Scientist: What surface does this minibinder cover on its target, the alanine acetyltransferase from Alteromonadales?

Colleague: A patch of helices and neighbouring loops, where hydrophobic side chains lie among charged ones. The structures and binding effects are all computed, and would need experiments to confirm them.

Scientist: The target sequence is: MKSIPELKTENMIISVLNPIDFELLVKYENENRIYLSQWEPTRSPTYFSLEYTHKRVESNFKKFKSGSSISLVGFDKEQSKIICLCTFSNIVHGPFQACSLGYSISEKEQGKGLMFEMLQTSIQYVFDEYQLHRIMANFIPSNIRSKKLLNRLGFQKEGFAKSYLKIAGSWQDHVLTSKLNPS

The 66-residue starting binder is: SRIEIPNPRVAVRRIKAASDEVAERNLSFLRSEGAAEEHLRDLRDAHRAGASSAELLRALRRVINQ

In silico complex, binder last:
């Protein structure tokens, strides 16, 4: 139903990952596996396989076409690699008009303002294209990069969830935040 | 019916570089999107023959615009 977006920023091309590009996600996840594992649920080796990754990309593409979720990737200008990614999930309309946001960036690309560039553009696109009122994002308190990033993007704390998710083998508290559509 | 591939030249770059295993996964996806078997066969044959990017692009466009 919705057209596939191609959002151009200073350093990136932002789009929905086509299943033909799935190997870029395989490479991204494998290269950053150790770095990102501290912030993510424990995953089996099968999770990183070609077959399972292809299925996940196909599933995400179907969710995009149906309007229930949009998984965006930030490509470099040649579209040769994934720099960072974000997913707006559980898009619900009516009186809710909201979704949840998750994101990650390649270890080698952090500290350059690229995640901010990605999210600033993607959040505005999702607010406008999906006519949403709010976007929710949660972070583990020790994830100082996420805390600073969400604050800079204008997310405000709404709560604290004890033992919210099992991350890297342990139940982790999360700070609950949201951003309201400024229009 | 038309299959949406926003950047066919980039897709060709992926297909040209793909192993046979990955190429079969790409064909499987295109089939699930409604690609006709005759066009998929042409694309597979071009890939396995080591066809140029221009030849692969022509084969892919036949898949997209069937």
């Amino acid at each position: 139903m919705k057209s596939i977006p191609e959002l151009k920023t200073e350093n990136m091309i932002i789009s929905v990952l086509n299943p033909i590009d799935f190997e870029l996600l395989v490479k991204y996840e494998n290269e950053n596996r150790i770095y990102l594992s501290q912030w993510e649920p424990t995953r089996s080796p099968t999770y990183f396989s070609l077959e399972y990754t292809h299925k996940r990309v196909e599933s995400n593409f179907k969710k995009f076409k149906s309007g229930s979720s949009i998984s965006l990737v930030g490509f470099d200008k040649e579209q040769s690699k994934i720099i960072c990614l974000c997913t707006f999930s559980n898009i619900v309309h009516g009186p809710f008009q909201a979704c949840s946001l998750g994101y990650s960036i390649s270890e080698k690309e952090q500290g350059k303002g690229l995640m901010f560039e990605m999210l600033q553009t993607s959040i505005q696109y999702v607010f406008d294209e999906y006519q949403l009122h709010r976007i929710m994002a949660n972070f583990i308190p020790s994830n100082i990069r996420s805390k600073k990033l969400l604050n800079r993007l204008g997310f405000q704390k709404e709560g604290f969830a004890k033992s919210y998710l099992k991350i890297a083998g342990s139940w982790q508290d999360h700070v609950l935040t949201s951003k309201l559509n400024p229009s | 019916s038309r299959i949406e591939i926003p950047n066919p030249r980039v897709a060709v770059r992926r297909i040209k570089a793909a192993s046979d295993e990955v190429a079969e996964r790409n064909l499987s996806f295109l089939r699930s999107e409604g690609a006709a078997e005759e066009h998929l066969r042409d694309l597979r044959d071009a890939h396995r023959a080591g066809a140029s990017s221009a030849e692969l692009l022509r084969a892919l466009r036949r898949v997209i615009n069937q």

Each trial alters the baseline, the best design so far. What does E4D do, in the binder's opening loop?

Colleague: Predicted affinity is lower. Binder E4 rests against target I4 and hydrogen-bonds to its backbone, whereas the aspartate variant has no reliable placement. A side chain one carbon shorter may struggle to reach that backbone, and E4 stays.

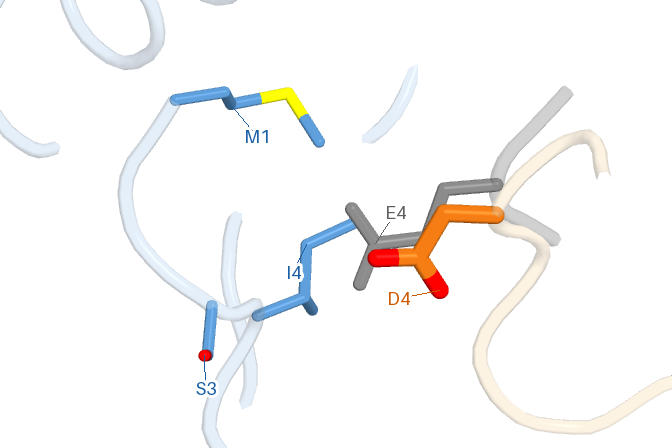
E4D beside target M1, S3 and I4, with the old side chain gray, the new one orange and target residues blue. Only one of the repeated predictions is pictured each time, with dashes for its possible hydrogen bonds; the text counts only contacts that most of the models share.

Scientist: What about E33R, in the binder's second helix?

Colleague: Computed binding goes down sharply. Binder E33 forms a salt bridge with target K65, and with arginine no convincing complex emerges. Reversing the charge probably turns attraction into repulsion, so the baseline is unchanged.

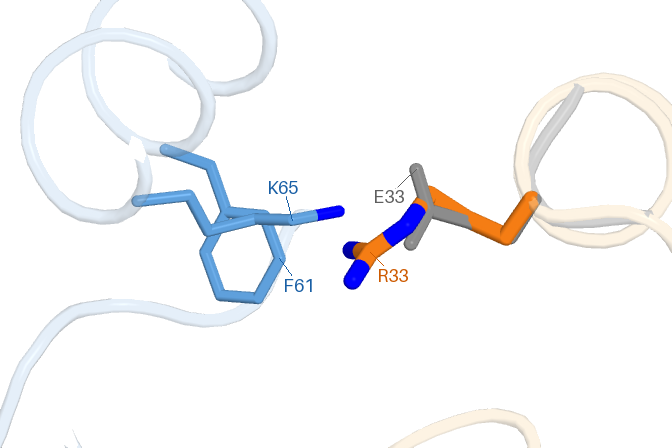
E33R overlaid on the earlier complex, near target F61 and K65.

Scientist: And R14T, in the first helix?

Colleague: It is predicted to bind far worse and is set aside. Binder R14 lies against target I20, D21 and L24, pairs with the charge of D21 and hydrogen-bonds to the Q79 backbone. The threonine variant cannot be placed with confidence, perhaps because its short, branched side chain cannot span that surface.

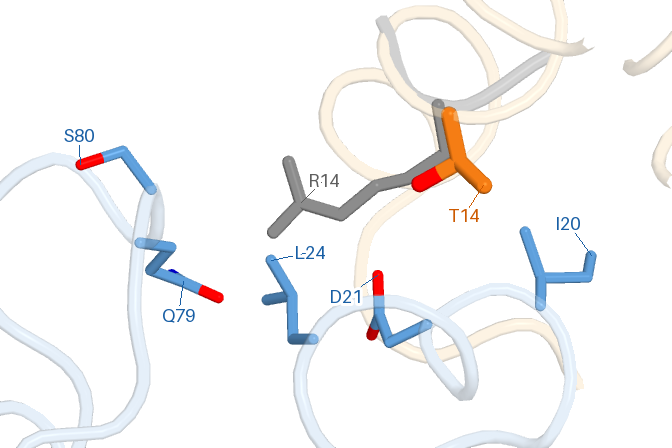
R14T overlaid on the earlier complex, with target I20, D21, L24 and Q79.

Scientist: How does N26K fare, in the second helix?

Colleague: Predicted affinity is much higher, and this becomes the baseline. Asparagine only leans on target I20. Lysine keeps that contact, hydrogen-bonds to the I20 backbone and forms a salt bridge with target E23, so its length and positive tip appear well matched to the site. Elsewhere, the binder's E4 backbone gains a hydrogen bond to target N18, binder I5 meets target I20 and binder E21 meets target L50, while binder R14 loses touch with I20.

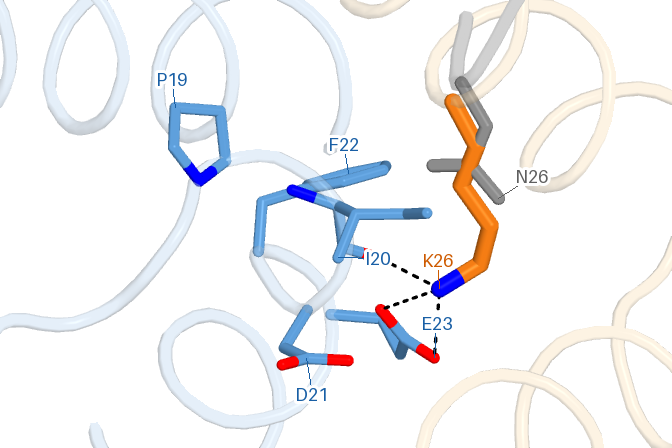
N26K with target I20, D21, F22 and E23.

Scientist: With K26 in place, what does F29N do, a turn along the helix?

Colleague: The change is computed to be strongly unfavorable, so F29 stays. Its ring sits against target P19, I20 and F61, and the asparagine variant has no dependable bound arrangement. A small polar amide is probably poor cover for this hydrophobic patch.

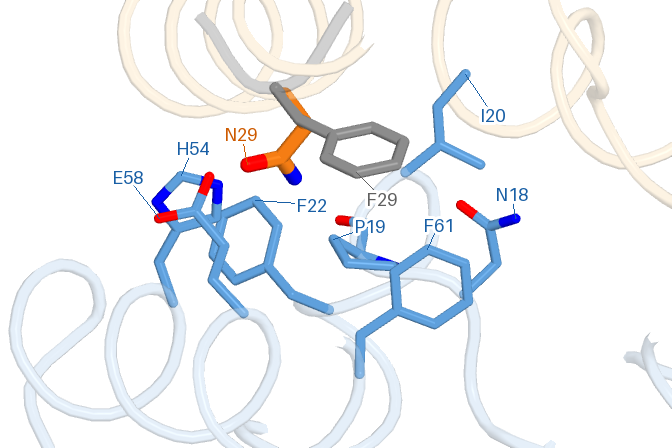
F29N overlaid on the earlier complex, near target P19, I20 and F61.

Scientist: Back in the opening loop, what about E4L?

Colleague: Predicted affinity is about the same, and the baseline keeps E4. Leucine gives up the hydrogen bond to the target's I4 backbone, but still touches I4, adds contact with target M1 and retains the backbone bond to target N18. The extra nonpolar contact may offset the loss.

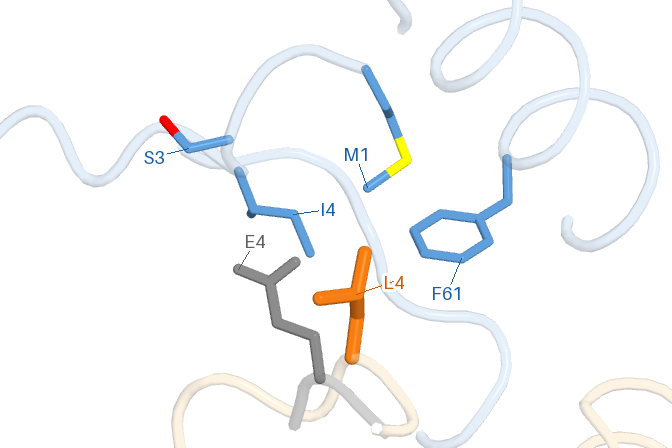
E4L with target M1, S3, I4 and F61.

Scientist: What happens with L60G, in the fourth helix?

Colleague: Computed binding goes down a long way, and the change is dropped. Binder L60 only grazes target I20, and glycine makes no lasting contact. Other interactions disappear too: binder E4 with target N18, binder R13 with the target's Q79 backbone, and binder F29 with target I20. Glycine removes bulk and tends to destabilize helices, so leucine may support the fold that positions those residues.

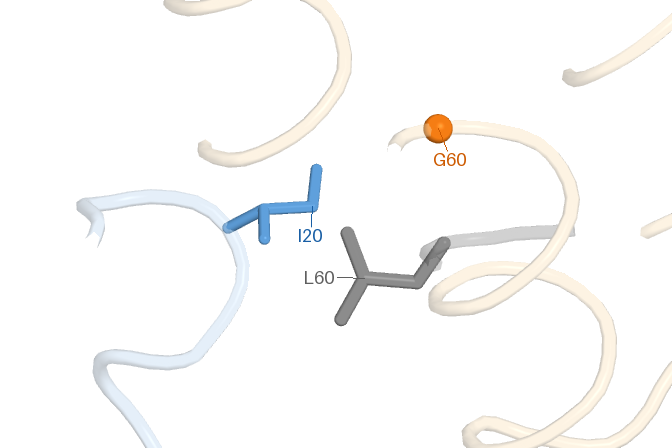
L60G near target I20, with the old binder overlaid on the new complex.

Scientist: And F29V?

Colleague: It is predicted to bind much more weakly, so phenylalanine remains. No trustworthy complex is found with valine. It is hydrophobic, but probably too short to cover target P19, I20 and F61 as the ring does, and its branching suits helices less well.

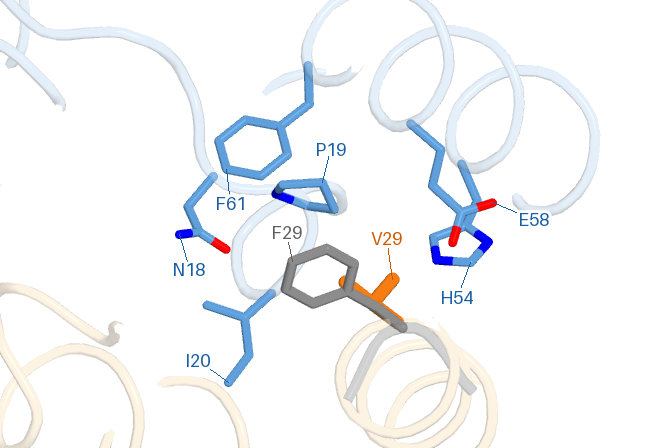
F29V overlaid on the earlier complex, facing target P19, I20 and F61.

Scientist: What about F29W?

Colleague: That is predicted to bind better, and W29 joins the baseline. Tryptophan keeps the contacts with target P19, I20 and F61 and extends to N18 and E58. Taken with asparagine and valine, this suggests that the patch rewards a broad aromatic surface.

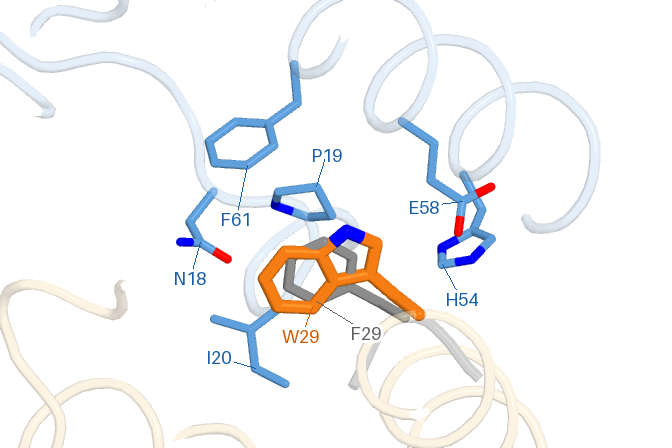
F29W among target N18, P19, I20, E58 and F61.

Scientist: How does K26R compare?

Colleague: Predicted affinity is far lower, so K26 stays. Arginine makes the same kinds of contact with target I20 and E23, and binder V10 even gains contact with target Q79. The contacts do not explain this result, but positive charge alone appears insufficient.

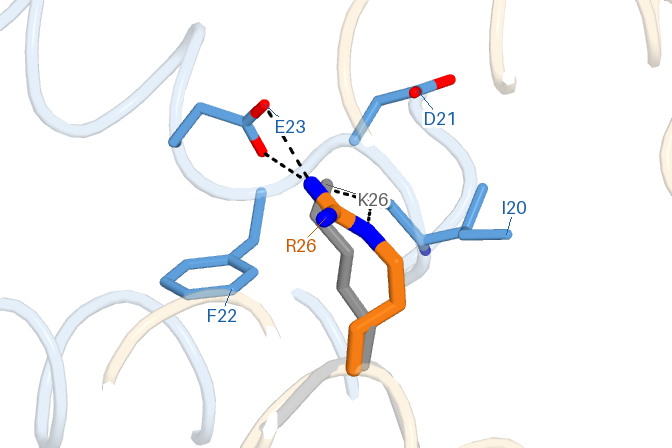
K26R beside target I20, D21, F22 and E23.

Scientist: What does E4D do on the current baseline?

Colleague: Computed binding is essentially unchanged, and E4 is retained. Aspartate loses the hydrogen bond to the target's I4 backbone, still contacts target I4 and N18, and gains a salt bridge with target K65. The same change is unfavorable in the starting design, so K26 and W29 together may anchor the binder well enough to tolerate it.

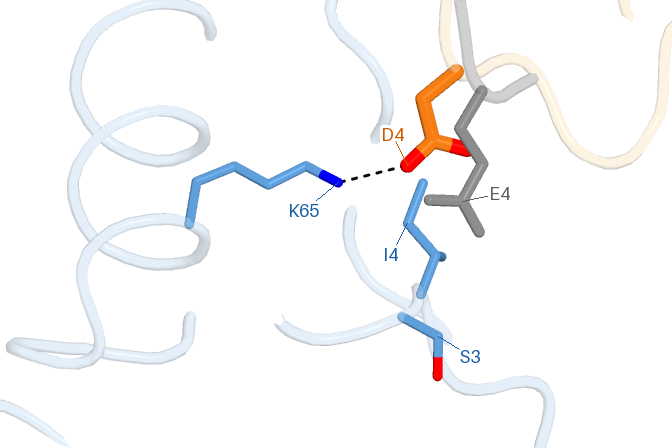
E4D with target S3, I4 and K65.

Scientist: And R14L, in the first helix?

Colleague: It is predicted to bind more tightly, and L14 is carried forward. Leucine stays against target D21 and L24, without arginine's salt bridge to D21 or hydrogen bond to Q79. Binder V10 gains contact with target Q79, while binder E4 loses its bond to the target's I4 backbone. Nonpolar packing may matter more here than charge, with leucine offering reach that threonine lacks, though those two trials use different baselines.

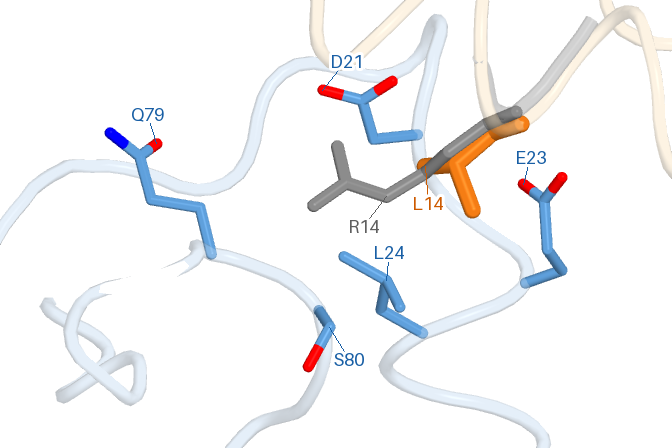
R14L near target D21, L24 and Q79.

Scientist: What comes of K26F?

Colleague: Computed binding goes down steeply, and the baseline stands. The variant has no credible placement on the target. A phenyl ring can supply neither lysine's hydrogen bond to the target's I20 backbone nor its salt bridge to E23, which probably contributes.

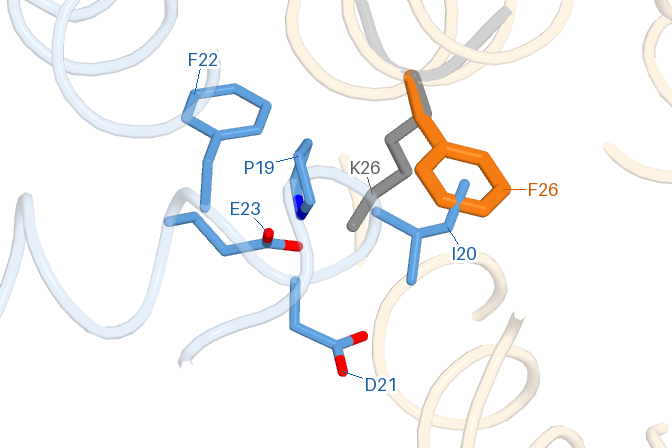
K26F overlaid on the earlier complex, by target I20, F22 and E23.

Scientist: What about P6M, in the opening loop?

Colleague: It is predicted to bind far worse, so P6 is kept. Proline rests on target I4, and with methionine the binding geometry is uncertain. Proline restricts the backbone, so it may hold this loop in a shape that flexible methionine cannot maintain.

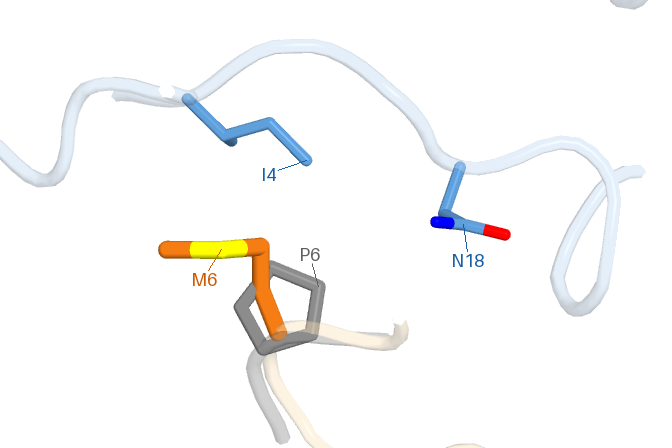
P6M overlaid on the earlier complex, near target I4 and N18.

Scientist: And R25G, in the second helix?

Colleague: That is computed to be highly unfavorable and is left behind. Binder R25 lies across target F22, L50, E51 and H54, and its backbone hydrogen-bonds to H54. The glycine variant finds no reliable fit, plausibly because it removes that packing and loosens the helix.

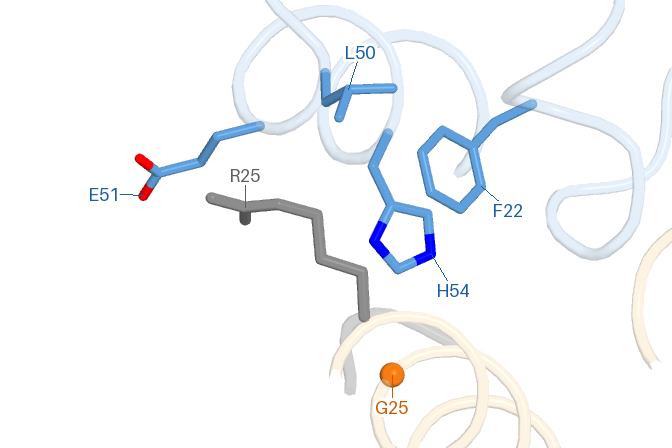
R25G with target F22, L50, E51 and H54.

Scientist: How about R25Y?

Colleague: Computed binding goes up, and Y25 enters the baseline. Tyrosine keeps the contacts with target F22, E51 and H54, including the backbone hydrogen bond, but loses L50. With no new partner, the contacts alone do not explain the gain. A rigid ring may fit against F22 and H54 better than a flexible arginine does.

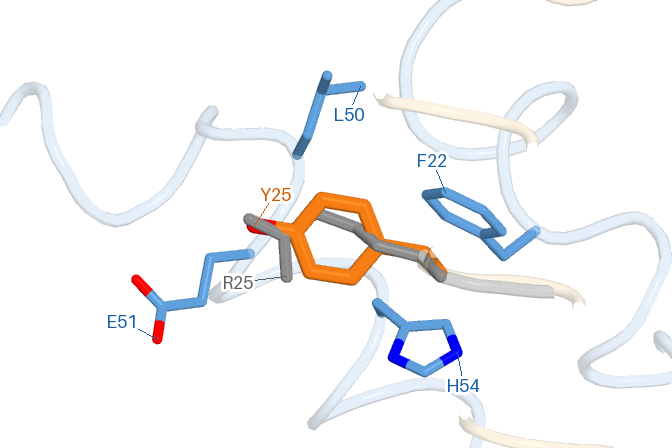
R25Y beside target F22, L50, E51 and H54.

Scientist: What does I5H do, in the opening loop?

Colleague: Predicted affinity is much lower, and I5 stays. Isoleucine nestles against target I20, while the histidine variant cannot be positioned with any certainty. A more polar ring probably suits that aliphatic partner poorly.

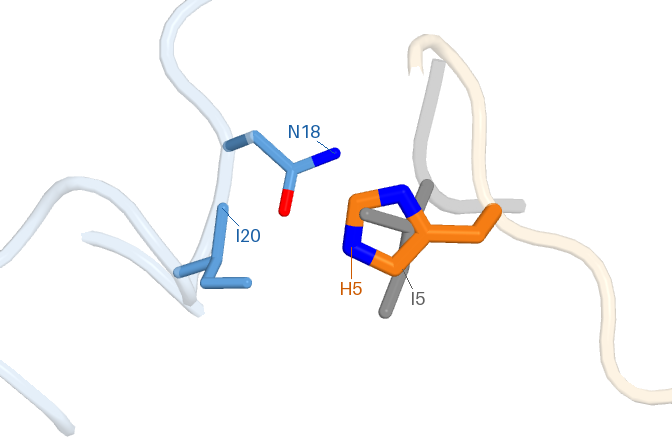
I5H next to target N18 and I20.

Scientist: And K26Y?

Colleague: It is predicted to bind far more weakly, so lysine remains. The binder sits differently, with Y26 hydrogen-bonding to target R33 and touching target P45 in place of I20 and E23. This suggests that lysine helps set where the binder sits.

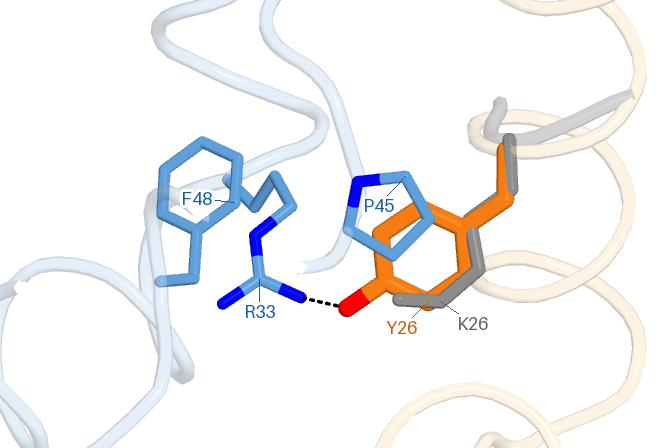
K26Y with target R33, P45 and F48, the old binder overlaid on the new complex.

Scientist: Which design is best overall?

Colleague: The one carrying R14L, R25Y, N26K and F29W. It is predicted to bind far better than the start, with a confidently modelled interface. Its sequence is: SRIEIPNPRVAVRLIKAASDEVAEYKLSWLRSEGAAEEHLRDLRDAHRAGASSAELLRALRRVINQ

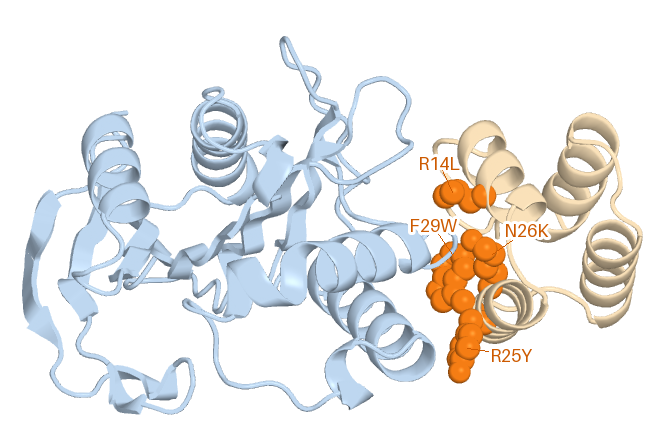
The whole final complex, with the target pale blue, the binder pale orange and side chains that differ from the start as orange spheres.

Scientist: So what does this target want from a binder?

Colleague: The predictions favor surrounding target I20, here with binder I5, A11, K26, W29 and L30. On the binder's second helix, they favor lysine at 26 to join the target's I20 backbone and E23, tryptophan at 29 over target P19 and I20, and tyrosine at 25 against target F22 and H54. On the first helix, leucine at 14 suits the surface at target D21 and L24. Binder position 4 is more forgiving, accepting leucine or aspartate in the later baselines.

The predictions disfavor arginine, phenylalanine or tyrosine at binder position 26, small side chains at 14, 25 or 29, histidine at 5 and arginine at 33. They also favor keeping P6 and L60, which may hold the binder in shape for this surface.